The target is YiaL, a protein from Escherichia coli. The site is a face of beta strands that mixes hydrophobic and polar side chains, bordered by loops rich in charged residues.

Target sequence: MIFGHIAQPNPCRLPAAIEKALDFLRATDFNALEPGVVEIDGKNIYTQIIDLTTREAVVNRPEVHRRYIDIQFLAWGEEKIGIAIDTGNNKVSESLLEQRNIIFYHDSEHESFIEMIPGSYAIFFPQDVHRPGCIMQTASEIRKIVVKVALTALN

The starting design is a 71-residue minibinder that meets this face mainly through two helices and a loop.

Starting sequence: MRKLTIILEFSDDGATESMLKSLIKHLEFLIKKFEESEDNEDLKDYIEMWLDAFFSNFNLSVDIKVFIEEV

All structures and outcomes here come from computational prediction, and none has been measured. Each candidate makes one or more replacements in the baseline, the best binder so far, and is compared with it.

The first candidate is F29K+S61E. In the binder's first helix, F29 rests on target V37 and E39, while S61 in its loop hydrogen-bonds to target R61. The pair underperforms in silico. K29 touches target G36 instead, E61 sits near the like charge of target E94, and binder K33 loses its salt bridge to target E39. Both lost aromatic packing and charge repulsion could contribute.

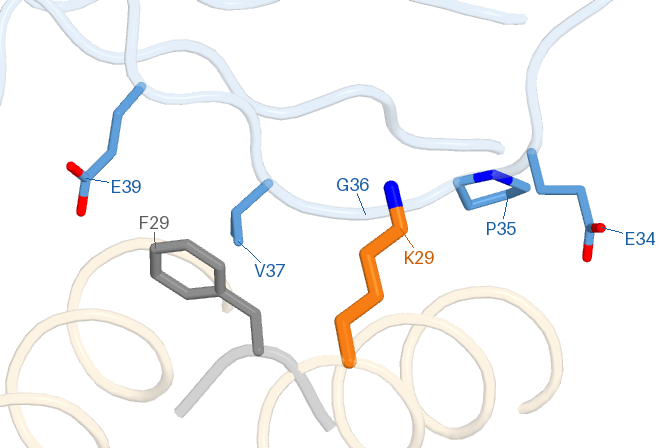
F29K beside target E34, P35, G36, V37 and E39, with the old side chain gray, the new one orange and the target blue. Each close-up shows one of several predicted models, with close polar atoms joined by dashes; the description keeps to bonds found in a majority of the models.

L60K replaces a loop leucine that only grazes target R61. It slightly outperforms the start in silico and becomes the baseline. K60 itself just brushes target R61 and F104, which explains little, although a salt bridge appears between binder D13 and target R55.

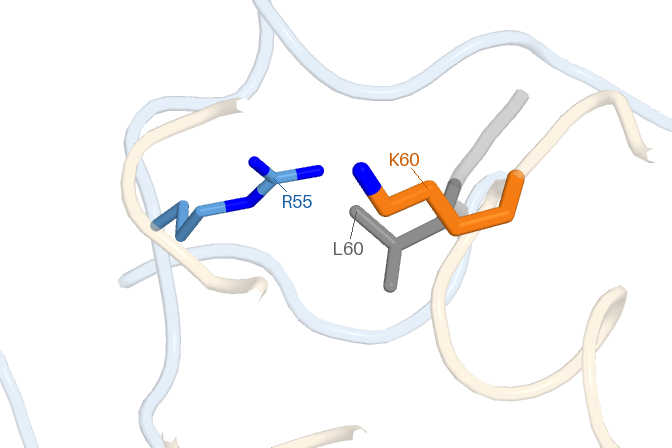
L60K with target R55.

S22Q+M49E alters both helices. S22 lightly touches target P35 and I50, and M49 lies against target Y46 and Y68. In silico, this candidate outperforms the baseline, so both replacements are carried forward. Q22 contacts target P35 and hydrogen-bonds to the backbone of D51. E49 forms a salt bridge with target R67 and a hydrogen bond with Y68. Glutamine's longer reach and glutamate's polar tip plausibly help, but their shares cannot be separated.

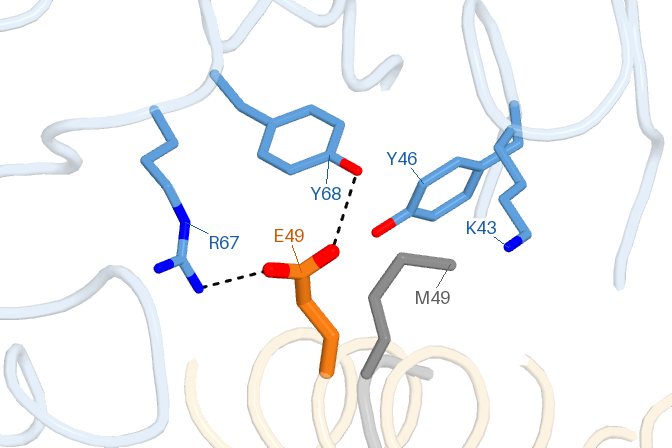
M49E among target K43, Y46, R67 and Y68.

In A53S+I64V, the second-helix alanine skims target Y46, Q48, I102 and K148, and the strand isoleucine makes a backbone hydrogen bond to target R100. The result is about level with the baseline, which stays. S53 hydrogen-bonds to target Q48 and K148, and V64 keeps the backbone bond. The new bonds may only repay the cost of stripping water from polar groups.

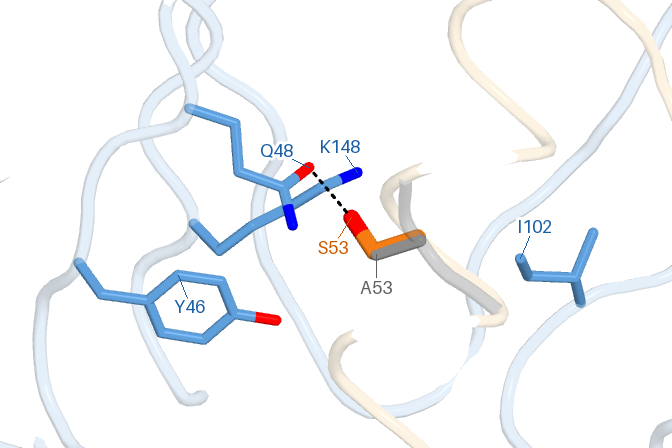
A53S with target Y46, Q48, I102 and K148.

N59Q+K60I+S61I rewrites the binder's loop. N59 contacts target N60 and R61, K60 lies near the like charge of target R55, and S61 hydrogen-bonds to target R61 and E94 while touching F104. The candidate roughly ties in silico and is set aside. Q59 retains a bond to the backbone of target R61, I60 has no stable partner, and I61 leans on target E94 and F104. Relief of repulsion may offset the serine's lost bonds.

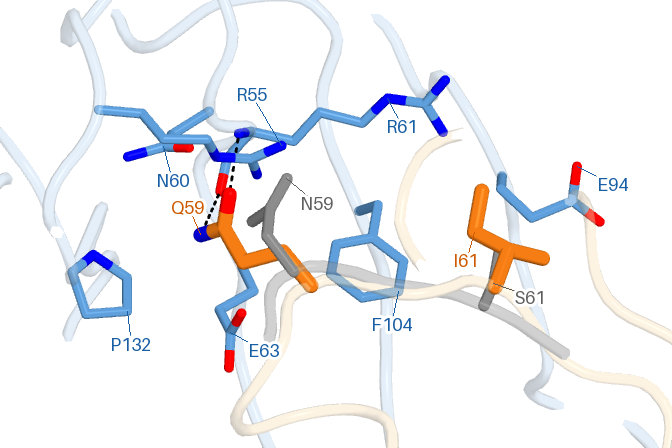
N59Q and S61I near target N60, R61, E94 and F104.

Next comes K25E+W50K+D52Q. First-helix K25 grazes target E34, P35 and G36. In the second helix, W50 covers target V37, Y46 and Q48, and D52 touches target R100. Together, the replacements underperform in silico. K50 keeps target Y46 and a backbone bond to Q48 but loses V37. E25 stays marginal, and Q52 meets target L96, R100 and I102. A charge in the partly hydrophobic setting of position 50 is one possible cost.

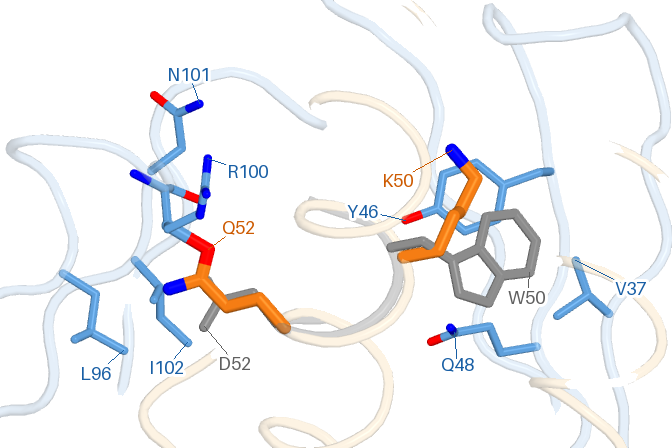
W50K and D52Q with target V37, Y46, Q48, L96, R100 and I102.

S61N exchanges only the loop serine that bonds to target R61 and E94. It probably underperforms in silico. N61 rests against target R61 and bonds to S95 instead, suggesting that the small hydroxyl fits between the two charged partners better than an amide does.

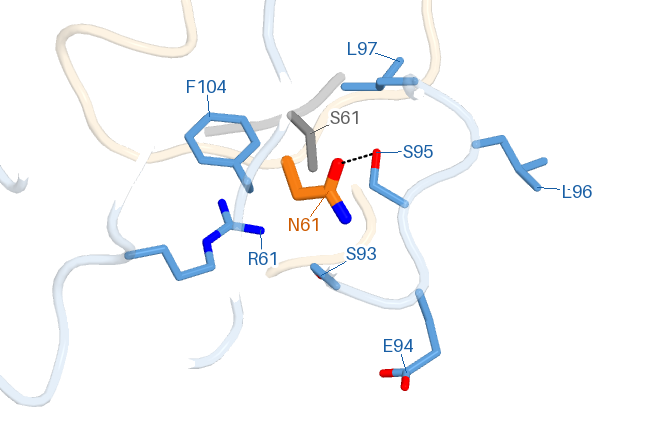
S61N beside target R61, E94, S95 and F104.

E49S+D52H+A53V falls within the second helix, where E49 engages target R67 and Y68, D52 touches target R100, and A53 makes only glancing contacts. This combination underperforms the baseline in silico. S49 and H52 both meet target Q99, and V53 presses on target Q48 and K148. The loss of the old partners may be responsible, along with binder E48 now lying near the like charge of target E98.

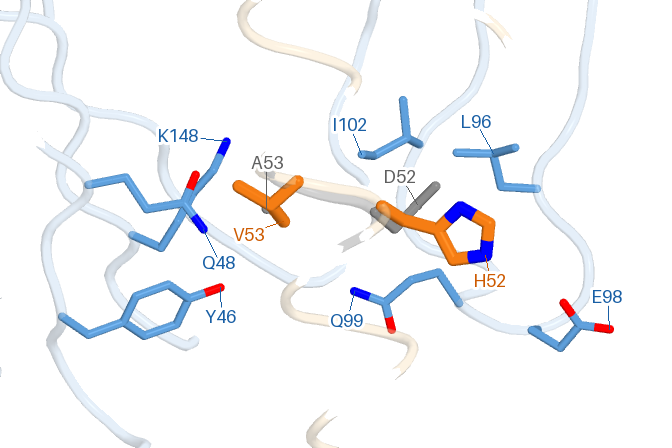
A53V and D52H with target Q48, L96, Q99 and K148.

F34Y+F58S+S61N combines three positions. First-helix F34 has no consistent target contact, second-helix F58 lies on target I50 and L52, and S61 bonds to target R61 and E94. The candidate underperforms by a wide margin in silico. No reliable bound arrangement is predicted, so new contacts cannot be assigned. Removing the phenylalanine from its hydrophobic patch is a reasonable suspect, though the other replacements may contribute.

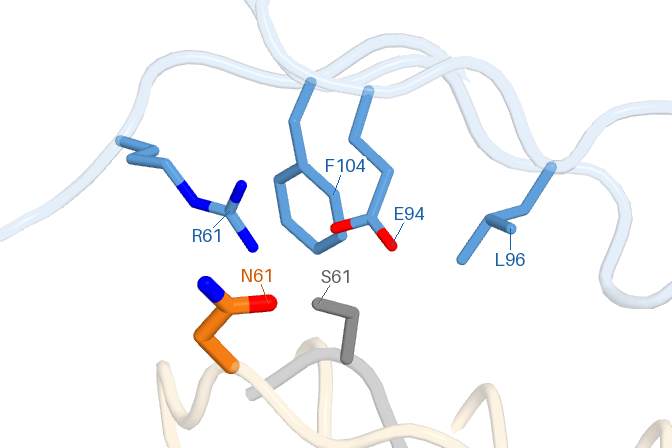
S61N with target R61, E94, L96 and F104.

A53Y puts a large ring where the binder's alanine skims target Y46, Q48, I102 and K148. Performance in silico is essentially unchanged, and the baseline stands. Y53 reaches target H65, Y68 and K148, but binder E49 loses its salt bridge to target R67, and binder F54 its backbone bond to target Q48. Local gains seem to be balanced by losses nearby.

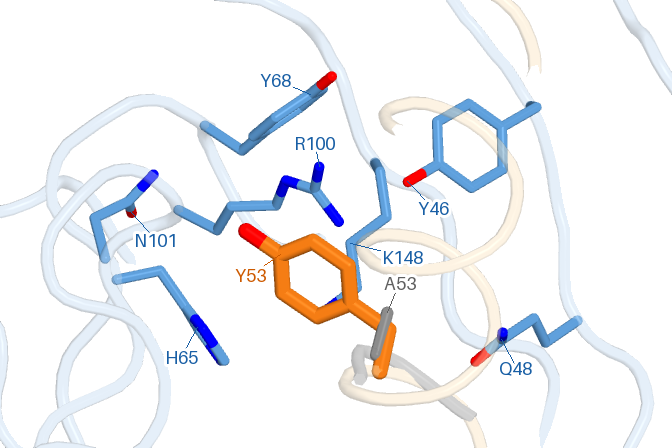
A53Y among target Y46, Q48, H65, Y68 and K148.

H26A+W50V+K60L touches both helices and the loop. H26 sits against target G36, V37 and Q48, W50 spans target V37, Y46 and Q48, and K60 is close to target R55. In silico, the candidate outperforms the baseline by a large margin and takes its place. A26 just brushes target V37, V50 keeps target Y46 and the backbone bond to Q48, and the restored L60 grazes target R61 and F104. Binder Y46 and E49 now both contact target Y46, with E49 hydrogen-bonding there in place of its bonds to target R67 and Y68. Smaller side chains may let the helices settle better, and removing the lysine may ease repulsion, but no single replacement can take the credit.

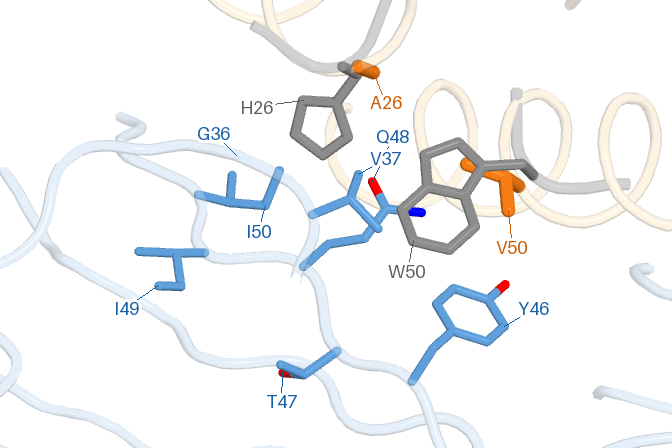
W50V and H26A with target G36, V37, Y46 and Q48.

In Q22N+F58Y+N59G, the original glutamine contacts target P35 and D51, the phenylalanine target I50 and L52, and the asparagine target N60 and R61. The set underperforms in silico. N22 keeps the bond to the backbone of target D51, and Y58 bonds there too but leaves target I50. G59 hardly reaches the target. Reduced packing and a more flexible loop are plausible causes.

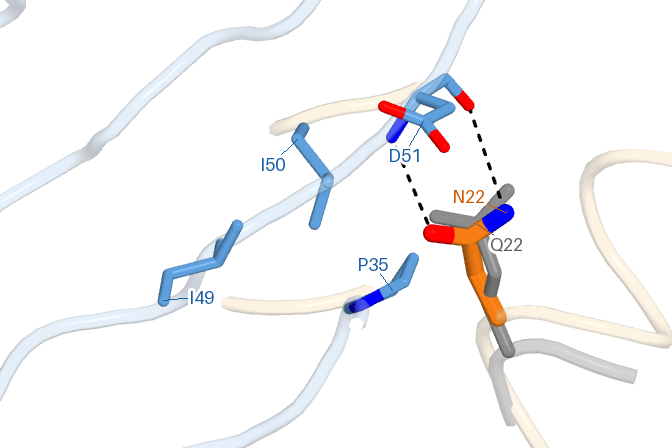
Q22N beside target P35, I49, I50 and D51.

E49Y+N59D replaces the glutamate that bonds to target Y46 and touches Y68, along with the asparagine lying against target N60 and R61. Compared with the baseline, it underperforms in silico. Y49 touches both target tyrosines without the hydrogen bond. D59 gains salt bridges to target R55 and R61 but leaves N60, and binder S61 loses its bond to target R61. The salt bridges may be too exposed to water to make up for these losses.

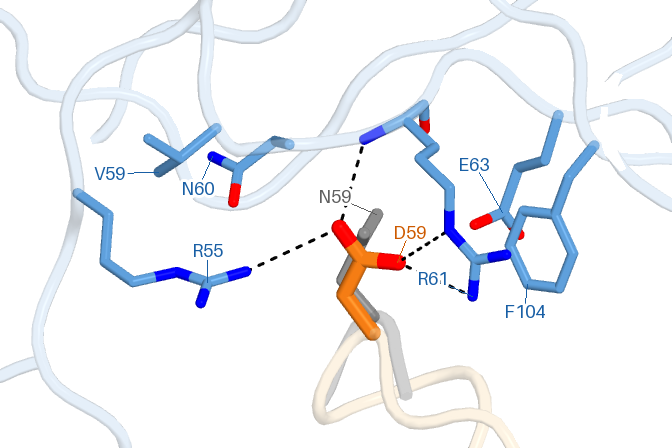
N59D with target R55, N60 and R61.

K25P+E49Q+A53D involves a first-helix lysine grazing target P35 and G36, the glutamate at target Y46 and Y68, and the alanine near target K148. It roughly matches the baseline in silico and is not kept. P25 rests on target P35 and G36, Q49 bonds to target R67, and D53 bonds to target Y46 and N101. Binder D45 gains salt bridges to target R67 and R100, while binder D52 loses its own to R100. One polar network appears to substitute for another.

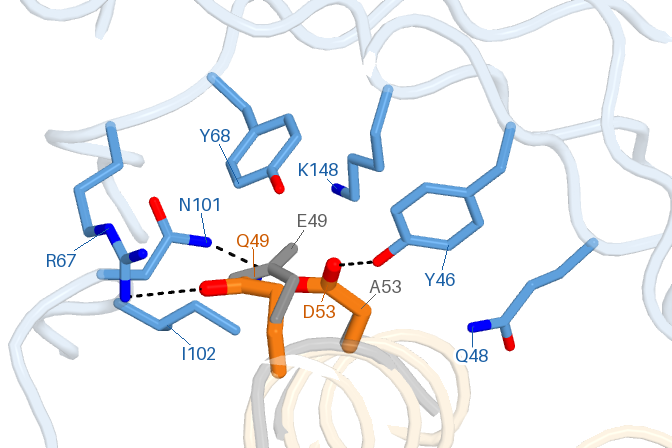
E49Q and A53D among target Y46, R67, Y68, N101 and K148.

The best design overall is the baseline established by H26A+W50V+K60L. With position 60 back at leucine, it differs from the start by S22Q+H26A+M49E+W50V. It far outperforms the start in silico, and its interface is predicted with confidence.

Final sequence: MRKLTIILEFSDDGATESMLKQLIKALEFLIKKFEESEDNEDLKDYIEEVLDAFFSNFNLSVDIKVFIEEV

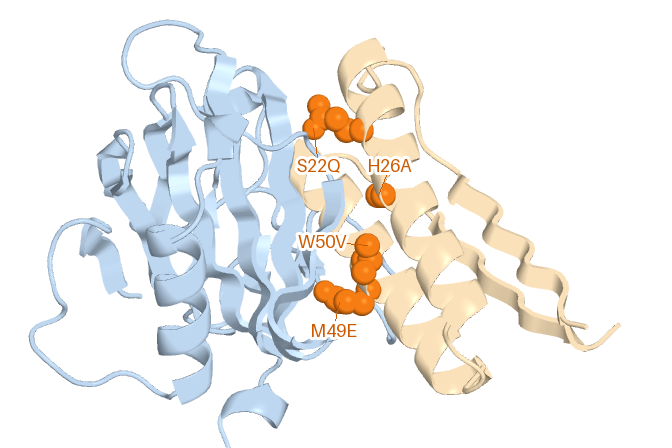
The final complex, with the target pale blue, the binder pale orange and side chains that differ from the start as orange spheres.

Against YiaL, the predictions favor aromatic residues over the hydrophobic parts of the strands: binder F29 on target V37, and binder F54 and F58 on the patch formed by target I50 and L52. They also favor compact side chains at binder positions 26 and 50, at least as alanine and valine together with leucine at 60.

Around this core, the favored design uses well-placed polar groups. Binder Q22 reaches the backbone of target D51, E49 bonds to target Y46, N59 holds target R61, and S61 bridges target R61 and E94. Binder K33, D42 and D52 pair with target E39, K43 and R100, respectively. Alanine suffices at binder position 53, where added contacts bring no clear gain.

The predictions disfavor candidates that give up binder F29 or F58, put lysine at 50, use glycine or aspartate at 59, or place glutamate or probably asparagine at 61. Most of that evidence comes from combined replacements, so these are cautions about individual positions, and any new contact should be weighed against what it displaces.